# Designing a Minibinder Against TsaE, One Substitution at a Time

The target is TsaE, the tRNA threonylcarbamoyladenosine biosynthesis protein from a Phycisphaerae bacterium. Every structure and every binding effect described here was computed, not measured in a laboratory.

Target sequence: MNHILESDSERATFELGERLARALASGDVVLLEGELGAGKTSLVRGLASGLGIDHREISSPTFTIVHEHEFPGGTLYHIDAYRLSGVEELETIAWDAIVDDPQGIVVCEWPQRIAAAVGDGTIRMLLRHVGPQQRDIEVRSSEDDSDRFEAVLGG

Starting minibinder sequence: SYVARYKRKTKEFSEVYAAVTKRMEDVRADPNPSTERLEALLADAQAAAKQAKGLNKAMKGDPALLANWKLVLKQRIKIGDYIRELKWLLAQR

Folding the sequences together gives this model.
């Protein structure tokens, strides 16, 4: 099921992230797609803030691929797969265990690098430029998960 | 018992992790580490990552071992960072 959200600023993208975080549950894997500069970091900061994480913890490291952020409900695993060469490197980020954390939420940027390892039932958030500061955020989920996002986004 | 065994194995692995971490710190402090030193540490880090993976598999799904499972996972993730850095350093040779 698809939800399309409009954003006209980095602040708006952050605020949408805060709303979307209310629909996230432990065990969720969020695949975050979009071009460079599409607002992925702002969205992740919003998601983190909505989970109760200080959004200033969100940054872009050089050798670190997986960042762990603790919150009252568990652990946010923020993964930037941009530098991974392929699914072979999934062993070096412990993907198998991260997705199995019963108290974990995964947010993975650049998921194309690990596309073969991605299972069914993931949540996809696609950010697109639609103007100089305007973005669309398309939220795709399974039918089973759609009710959670409908509740948060529309009521 | 199974739980007692894997709590002990987690403590033993934390010692392996600490040793790899110390050697990684020493490599970072060395302005010109030898290729042999880097290769040896890479091999040991890869062996540690394999050990951590086995521990994660063995402790998976047991509520009494969840904290141990998460500790090993955190250490395993960090060892992955070391492996990537060591491979990068070796590629500069």
């Amino acid at each position: 099921m698809n939800h399309i959200l409009e954003s006209d600023s980095e602040r708006a993208t952050f605020e949408l992230g805060e709303r979307l975080a209310r629909a996230l549950a432990s065990g969720d894997v969020v695949l975050l797609e979009g071009e460079l500069g599409a607002g992925k970091t702002s969205l992740v900061r919003g998601l983190a803030s909505g989970l109760g994480i200080d959004h200033r913890e969100i940054s872009s490291p050089t050798f670190t691929i997986v960042h762990e952020h603790e919150f009252p409900g568990g652990t946010l695993y923020h993964i930037d797969a941009y530098r991974l060469s392929g699914v072979e490197e999934l062993e070096t980020i412990a993907w198998d265990a991260i997705v199995d954390d019963p108290q974990g939420i995964v947010v993975c940027e650049w998921p194309q690098r690990i596309a073969a390892a991605v299972g069914d039932g993931t949540i996809r958030m696609l950010l697109r430029h639609v103007g100089p500061q305007q973005r669309d955020i398309e939220v795709r989920s399974s039918e089973d998960d759609s009710d959670r996002f409908e509740a948060v986004l529309g009521g | 018992s199974y739980v007692a065994r894997y709590k002990r194995k987690t403590k033993e692995f934390s010692e392996v992790y600490a040793a790899v971490t110390k050697r990684m710190e020493d490599v970072r402090a060395d302005p010109n580490p030898s290729t042999e030193r880097l290769e040896a540490l890479l091999a040991d880090a890869q062996a540690a990552a394999k050990q951590a993976k086995g521990l994660n598999k063995a402790m998976k799904g047991d509520p009494a071992l969840l904290a141990n499972w998460k500790l090993v996972l955190k250490q395993r993730i960090k060892i992955g960072d070391y492996i990537r850095e060591l491979k990068w350093l070796l590629a500069q040779r």

## The loop lysine and the middle of helix 3

The first variant joined two charge reversals, K60E/R76E. Together they may render the binder less potent at binding the target than the baseline, by the model's prediction. K60 sits in the loop before the binder's helix 3, where it packed against the target's D100 and formed a salt bridge with it. R76, on helix 3, packed on the target's A94 and paired with its D96. After the change, E60 lay close to D100 with the same negative charge, and E76 kept only the contact with A94. Putting acids beside acids probably hurt, though the pair can't be split into separate contributions. The baseline stayed as it was.

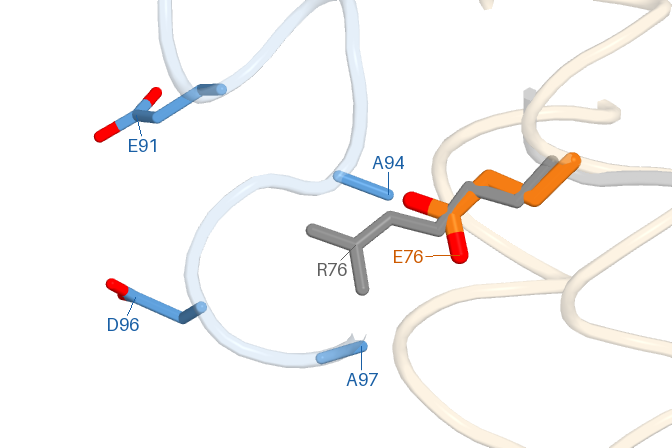
Close-up of K60E/R76E at the R76E site, with the old side chain in gray, the new one in orange and the target's E91, A94, D96 and A97 in blue. Dashes in these pictures mark polar contacts in a single prediction; a bond that most other predictions lack is treated as absent in the text.

The next variant, W69Y/G80L, worked further along the same helix. The pair was predicted to boost affinity for the target, and it became the new baseline. W69 had packed on the target's A97 and D101. Y69 kept both contacts and added a hydrogen bond to the backbone of A97. At position 80, glycine had offered almost nothing to T92, whereas L80 packed on T92, I93 and A94. A plausible reading is that the tyrosine hydroxyl supplied polarity without giving up the aromatic ring, while the leucine filled space that glycine left empty. Which of the two mattered more is unknown. One cost showed up nearby: the binder's K70 lost its salt bridge with D101, although it still packed there.

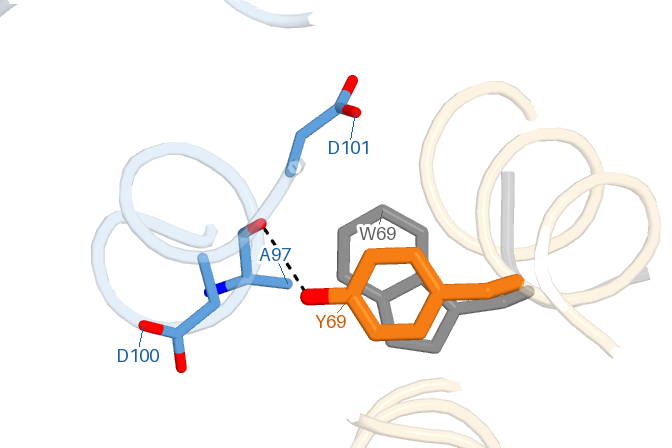
Close-up of W69Y, with the target's A97, D100 and D101.

## Helix 2 and the far end of helix 3

R37Q moved to the binder's helix 2. From what the model says, the substitution likely has no effect on binding. R37 had no lasting contact with the target, and neither did Q37, so swapping a charged side chain for a neutral one changed nothing directly at the interface. The salt bridge between the binder's K70 and the target's D101 reappeared in this model, but the predicted outcome did not move with it. The baseline was kept.

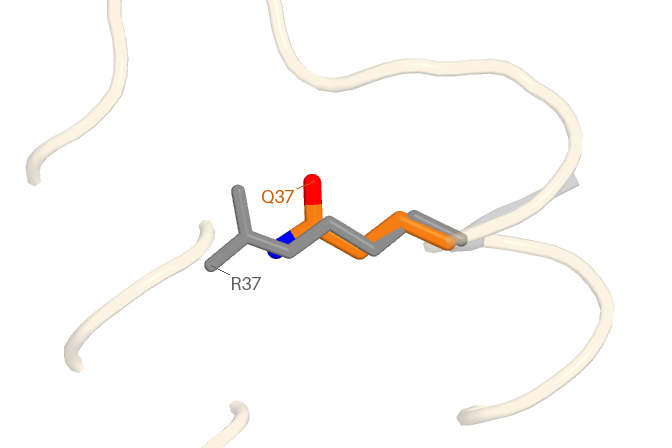
Close-up of R37Q, where no target residue is near enough to be drawn.

W88E replaced a large aromatic side chain near the end of helix 3 with a small acid. Scored against the baseline, the variant's predicted binding was judged far better, and it was carried forward. That is surprising on the contacts alone. W88 had packed on the target's F63, and E88 made no lasting contact in its place. K70 did regain its salt bridge with D101, but the same bridge had returned with R37Q and brought no gain. The contacts therefore leave this large improvement unexplained. The useful lesson is modest: an aromatic residue touching another aromatic is not automatically worth keeping.

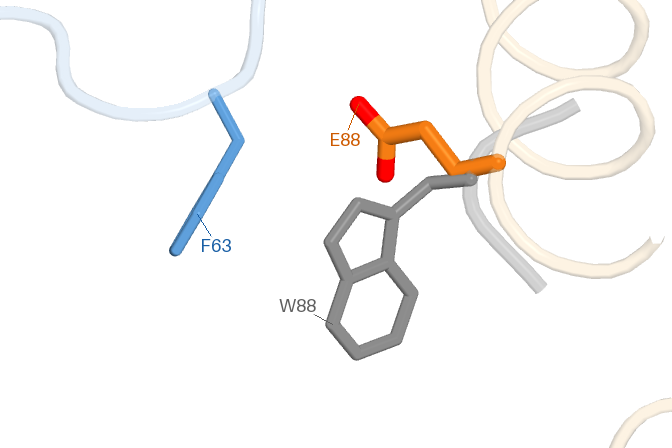
Close-up of W88E, with the target's F63.

## The strand-facing side and helix 1

R37Q returned in the next variant, this time paired with I77R. Predicted affinity for the target after R37Q/I77R: about unchanged, so the baseline stood. I77, on helix 3, had packed on the target's V66, E68, Y77 and I98. R77 gave up the contacts with Y77 and some of the packing on E68, but it still packed on V66 and I98, hydrogen-bonded to the backbone of V66 and formed a salt bridge with E68. It seems likely that the new polar and charged contacts made up for the lost greasy ones. Position 77 sits where hydrophobic and acidic target residues meet, which may be why two such different side chains could both be accommodated.

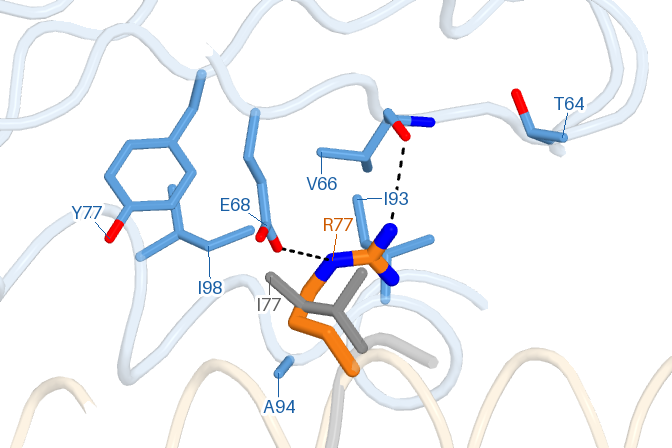
Close-up of I77R, with the target's T64, V66, E68, Y77, I93, A94 and I98.

Y6Q changed a residue on the binder's helix 1. The predicted grip of this variant on the target neither tightened nor loosened, and the baseline was unchanged. Y6 made no lasting contact with the target, and Q6 made none either. With no direct role at the interface, exchanging an aromatic side chain for a polar one had little to act on there.

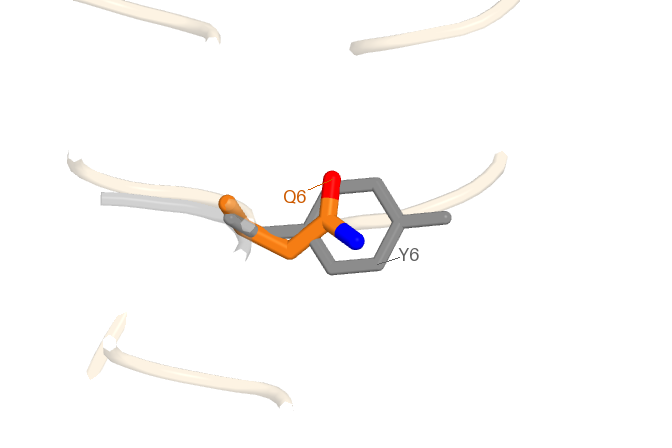
Close-up of Y6Q, where no target residue is near enough to be drawn.

## Helix 3 against A94, A97 and T92

R76Y/L80Q revisited two positions on helix 3. The double substitution may render the binder more potent at binding the target than the baseline, as predicted, and it was adopted as the new baseline. R76 had packed on the target's A94 and bridged to D96. Y76 lost that bridge but packed on both A94 and A97. L80 had packed on T92, I93 and A94. Q80 kept only T92 from that group and gained a hydrogen bond to the backbone of E91. The likely benefit is a better match of character: an aromatic ring over two small alanines, and a polar side chain beside a polar threonine and exposed backbone. Because the two came together, neither can claim the gain. Around them, Y69 now also packed on D100, and the binder's K74 formed a salt bridge with E70.

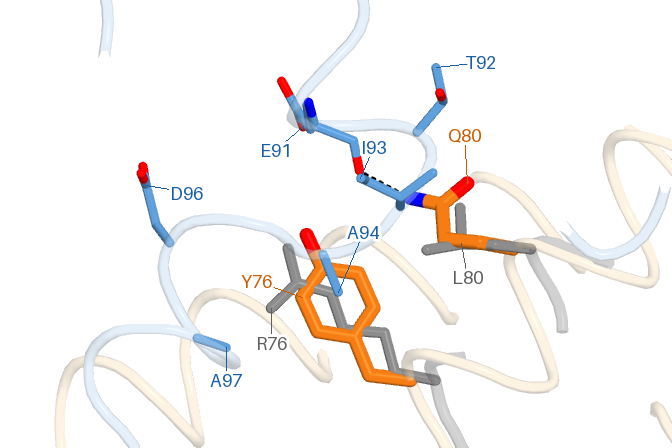
Close-up of R76Y/L80Q, with the target's E91, T92, I93, A94, D96 and A97.

K70Q tested a single lysine in the middle of helix 3. The substitution was predicted to compromise affinity for the target, and the baseline stayed in place. K70 had hydrogen-bonded to T75 and formed a salt bridge with D101. Q70 still reached D101, and also Q103, but through hydrogen bonds only, and its link to T75 was gone. Glutamine is polar but uncharged, so the probable loss is the attraction between a positive side chain and the target's acid. Here, more hydrogen-bonding partners did not make up for a missing charge.

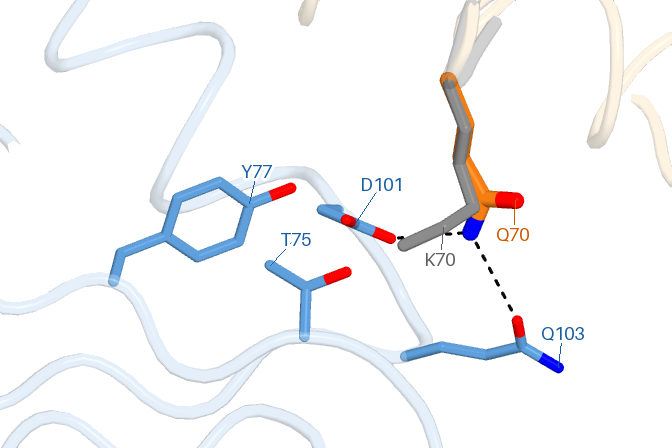
Close-up of K70Q, with the target's T75, Y77, D101 and Q103.

## Back to the loop, then the end of the T92 contact

K60E appeared again, now on its own. From what the model says, it likely diminishes binding, and by a large margin, so the baseline was retained. K60 had packed on D100 and formed a salt bridge with it. For the variant, the model could not settle on a trustworthy arrangement of the complex, so there are no new contacts to read. The charge still offers a reasonable inference: a glutamate in this loop would replace attraction to D100 with repulsion.

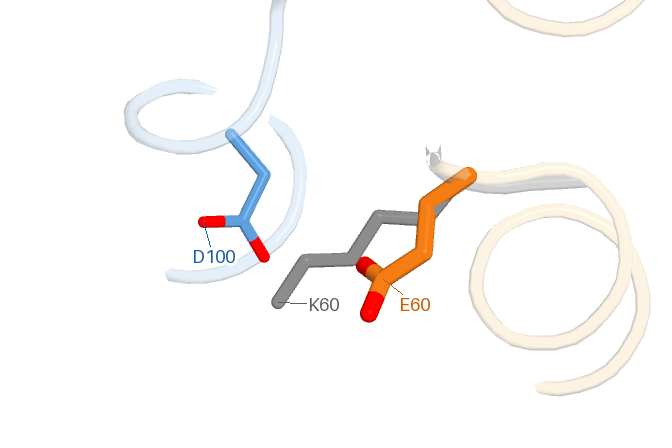
Close-up of K60E, laid onto the earlier design's pose, with the target's D100.

Q80N shortened the side chain at position 80 while keeping its chemistry. Scored against the baseline, its predicted binding was judged about equivalent, and the baseline was not replaced. Q80 had hydrogen-bonded to the backbone of E91 and packed on T92. N80 also packed on T92 but took its hydrogen bond from the backbone of T92 instead. Both side chains carry the same amide group, which probably explains why one could stand in for the other.

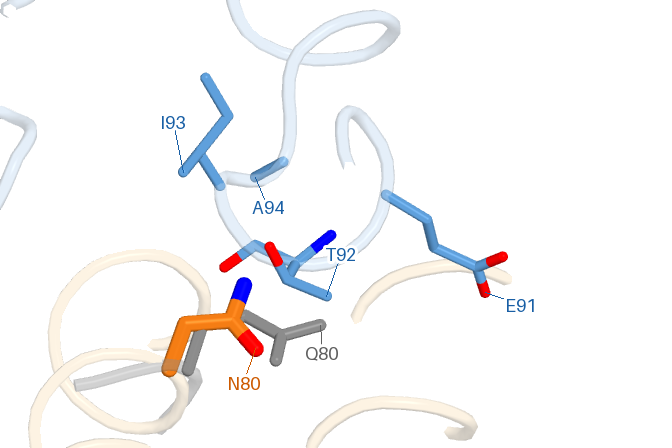
Close-up of Q80N, with the target's E91, T92, I93 and A94.

## The lysines, the leucine and the arginine

K60V/K70L removed two positive charges at once. Predicted affinity for the target afterwards: much reduced, and the baseline was kept. K60 had paired with D100, while K70 had paired with D101 and hydrogen-bonded to T75. Valine and leucine can do neither. No reliable pose emerged, so the loss can't be traced contact by contact, but two greasy side chains facing two aspartates are a likely mismatch.

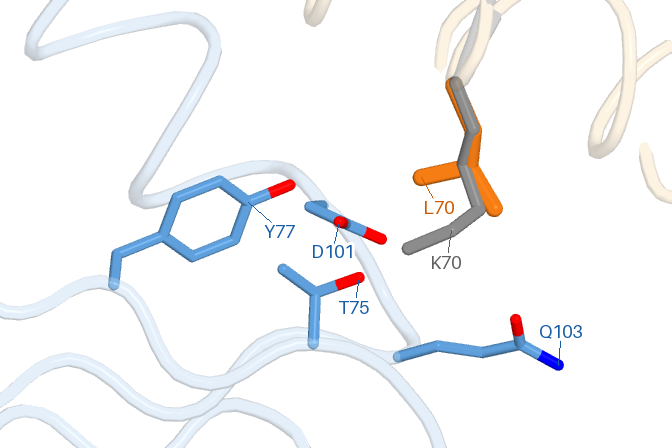
Close-up of K70L, laid onto the earlier design's pose, with the target's T75, Y77, D101 and Q103.

L73M/R84K made two changes that look mild on paper. The variant's predicted grip on the target loosened greatly, and the baseline remained. L73 had packed on the target's Y77, A97 and I98, a hydrophobic patch. R84, further along helix 3, had packed on I65 and hydrogen-bonded to the backbone of T64 and T92. Methionine is still hydrophobic and lysine still positive, so broad chemical class doesn't account for so large a drop. The model gave no dependable pose to explain it, and the two substitutions can't be told apart.

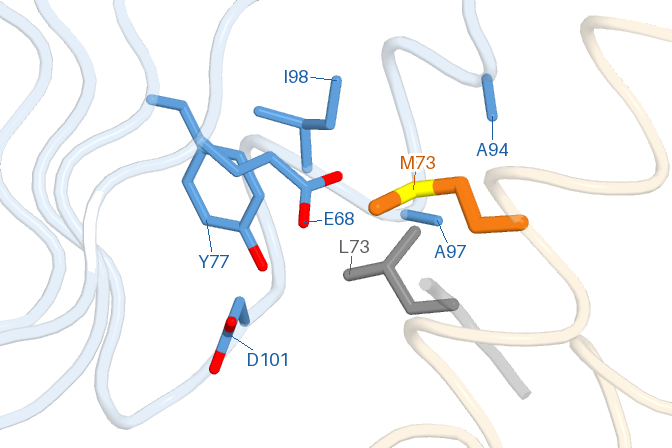
Close-up of L73M, with the target's E68, Y77, A94, A97, I98 and D101.

K60H/R84K paired the same arginine replacement with a new residue in the loop. It may render the binder far less potent at binding the target than the baseline, according to the prediction, so nothing was carried forward. Histidine is usually only partly charged near neutral pH, so H60 would probably be a weaker partner for D100 than K60 had been. K84 would have had to replace R84's contacts with T64, T92 and I65. Again the model was unsure how the two proteins fit together, and the blame can't be divided.

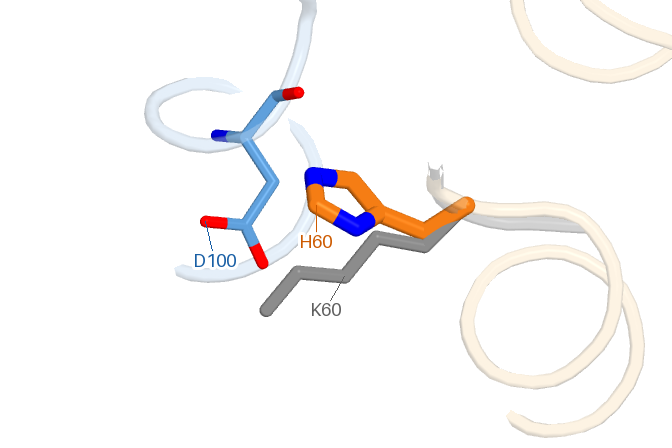
Close-up of K60H, laid onto the earlier design's pose, with the target's D100.

K70N/L73W changed neighbouring contacts on helix 3. The pair was predicted to compromise affinity for the target severely, leaving the baseline in place. N70 lacks the charge that K70 had used against D101. W73 is hydrophobic like L73 but much bulkier, and may not fit where leucine had packed on Y77, A97 and I98. That remains a guess, since the placement of this complex was not reliable either.

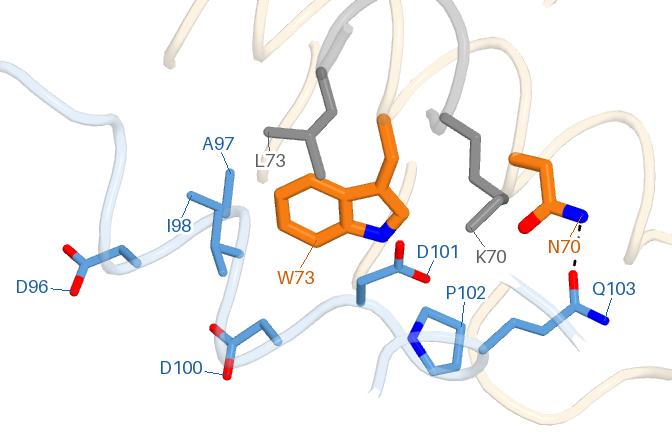
Close-up of K70N/L73W, with the target's D96, A97, I98, D100, D101, P102 and Q103.

## Fine adjustments along helix 3

I77L/Q80S tried two close relatives of the existing residues. From what the model says, the pair likely diminishes binding, and the baseline stayed. L77 packed on the same four target residues as I77: V66, E68, Y77 and I98. S80, by contrast, lost the hydrogen bond to the backbone of E91 and was left with only a marginal contact with T92. Serine's shorter reach is the more visible suspect, although I77L was not tested apart from it.

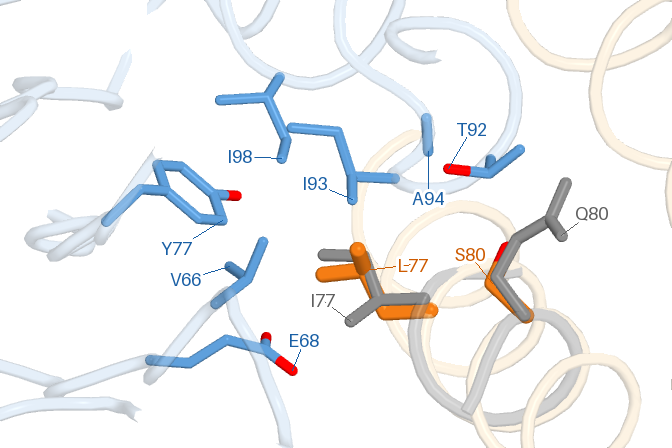
Close-up of I77L/Q80S, with the target's V66, E68, Y77, T92, I93, A94 and I98.

K70R/L73T kept the charge at position 70 but made position 73 smaller and more polar. Scored against the baseline, its predicted binding was judged worse, and the baseline was not displaced. R70 was well connected, with salt bridges to E70 and D101, hydrogen bonds to T75 and Q103, and packing on D101 and Q103. T73 held on to A97 but lost Y77 and I98, and the binder's N56 also lost its contact with A97. The shrinking hydrophobic contact probably outweighed the richer network around R70, though the two effects were not separated.

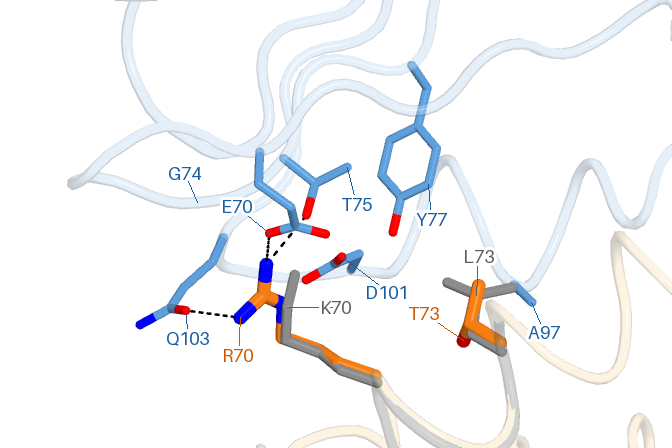
Close-up of K70R/L73T, with the target's E70, G74, T75, Y77, A97, D101 and Q103.

The overall best was therefore the design that R76Y/L80Q produced. It differs from the start by W69Y, R76Y, G80Q and W88E, and its predicted binding is far better than the starting design's.

Final minibinder sequence: SYVARYKRKTKEFSEVYAAVTKRMEDVRADPNPSTERLEALLADAQAAAKQAKGLNKAMKGDPALLANYKLVLKQYIKIQDYIRELKELLAQR

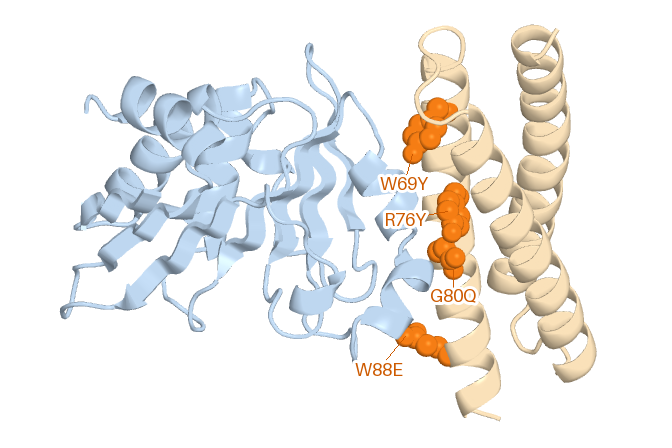
The whole final complex, with the target in pale blue, the binder in pale orange and the side chains that differ from the start shown as orange spheres.

## What this target wants from a binder

The predictions favor a helix that matches the target's alternating acidic and greasy patches. Positive charge belongs opposite the acids. K60 faces D100, and glutamate there was strongly disfavored on its own. K70 faces D101, and losing its charge to glutamine was costly. Arginine at 70 preserved the charge but was only tried beside L73T, so its own merit is open. K53 and K74 also pair with target acids in the final model, but neither was varied.

Between these charges, position 73 appears to need a hydrophobic side chain of the right size: leucine packs on Y77, A97 and I98, and every variant that replaced it fared worse, always with a partner substitution. Position 77 is more forgiving, since isoleucine and arginine came out about level. Tyrosines at 69 and 76 suit the surface around A97, although each arrived with a change at position 80. There, a side chain with an amide, glutamine or asparagine, is a sound choice, while serine may be too short. R84 is best left alone, because lysine appeared only in variants that did much worse, again never by itself.

At position 88, the predictions favor glutamate over tryptophan. In the final model E88 forms a salt bridge with the target's R83, a contact that was absent when the substitution first appeared, so it is a hint and not an explanation. Positions 6 and 37 make no lasting contact, and the changes tried there made little difference.

The main things to avoid are negative charge facing D100, uncharged side chains facing D101, and trading the leucine at 73 for something polar or bulky.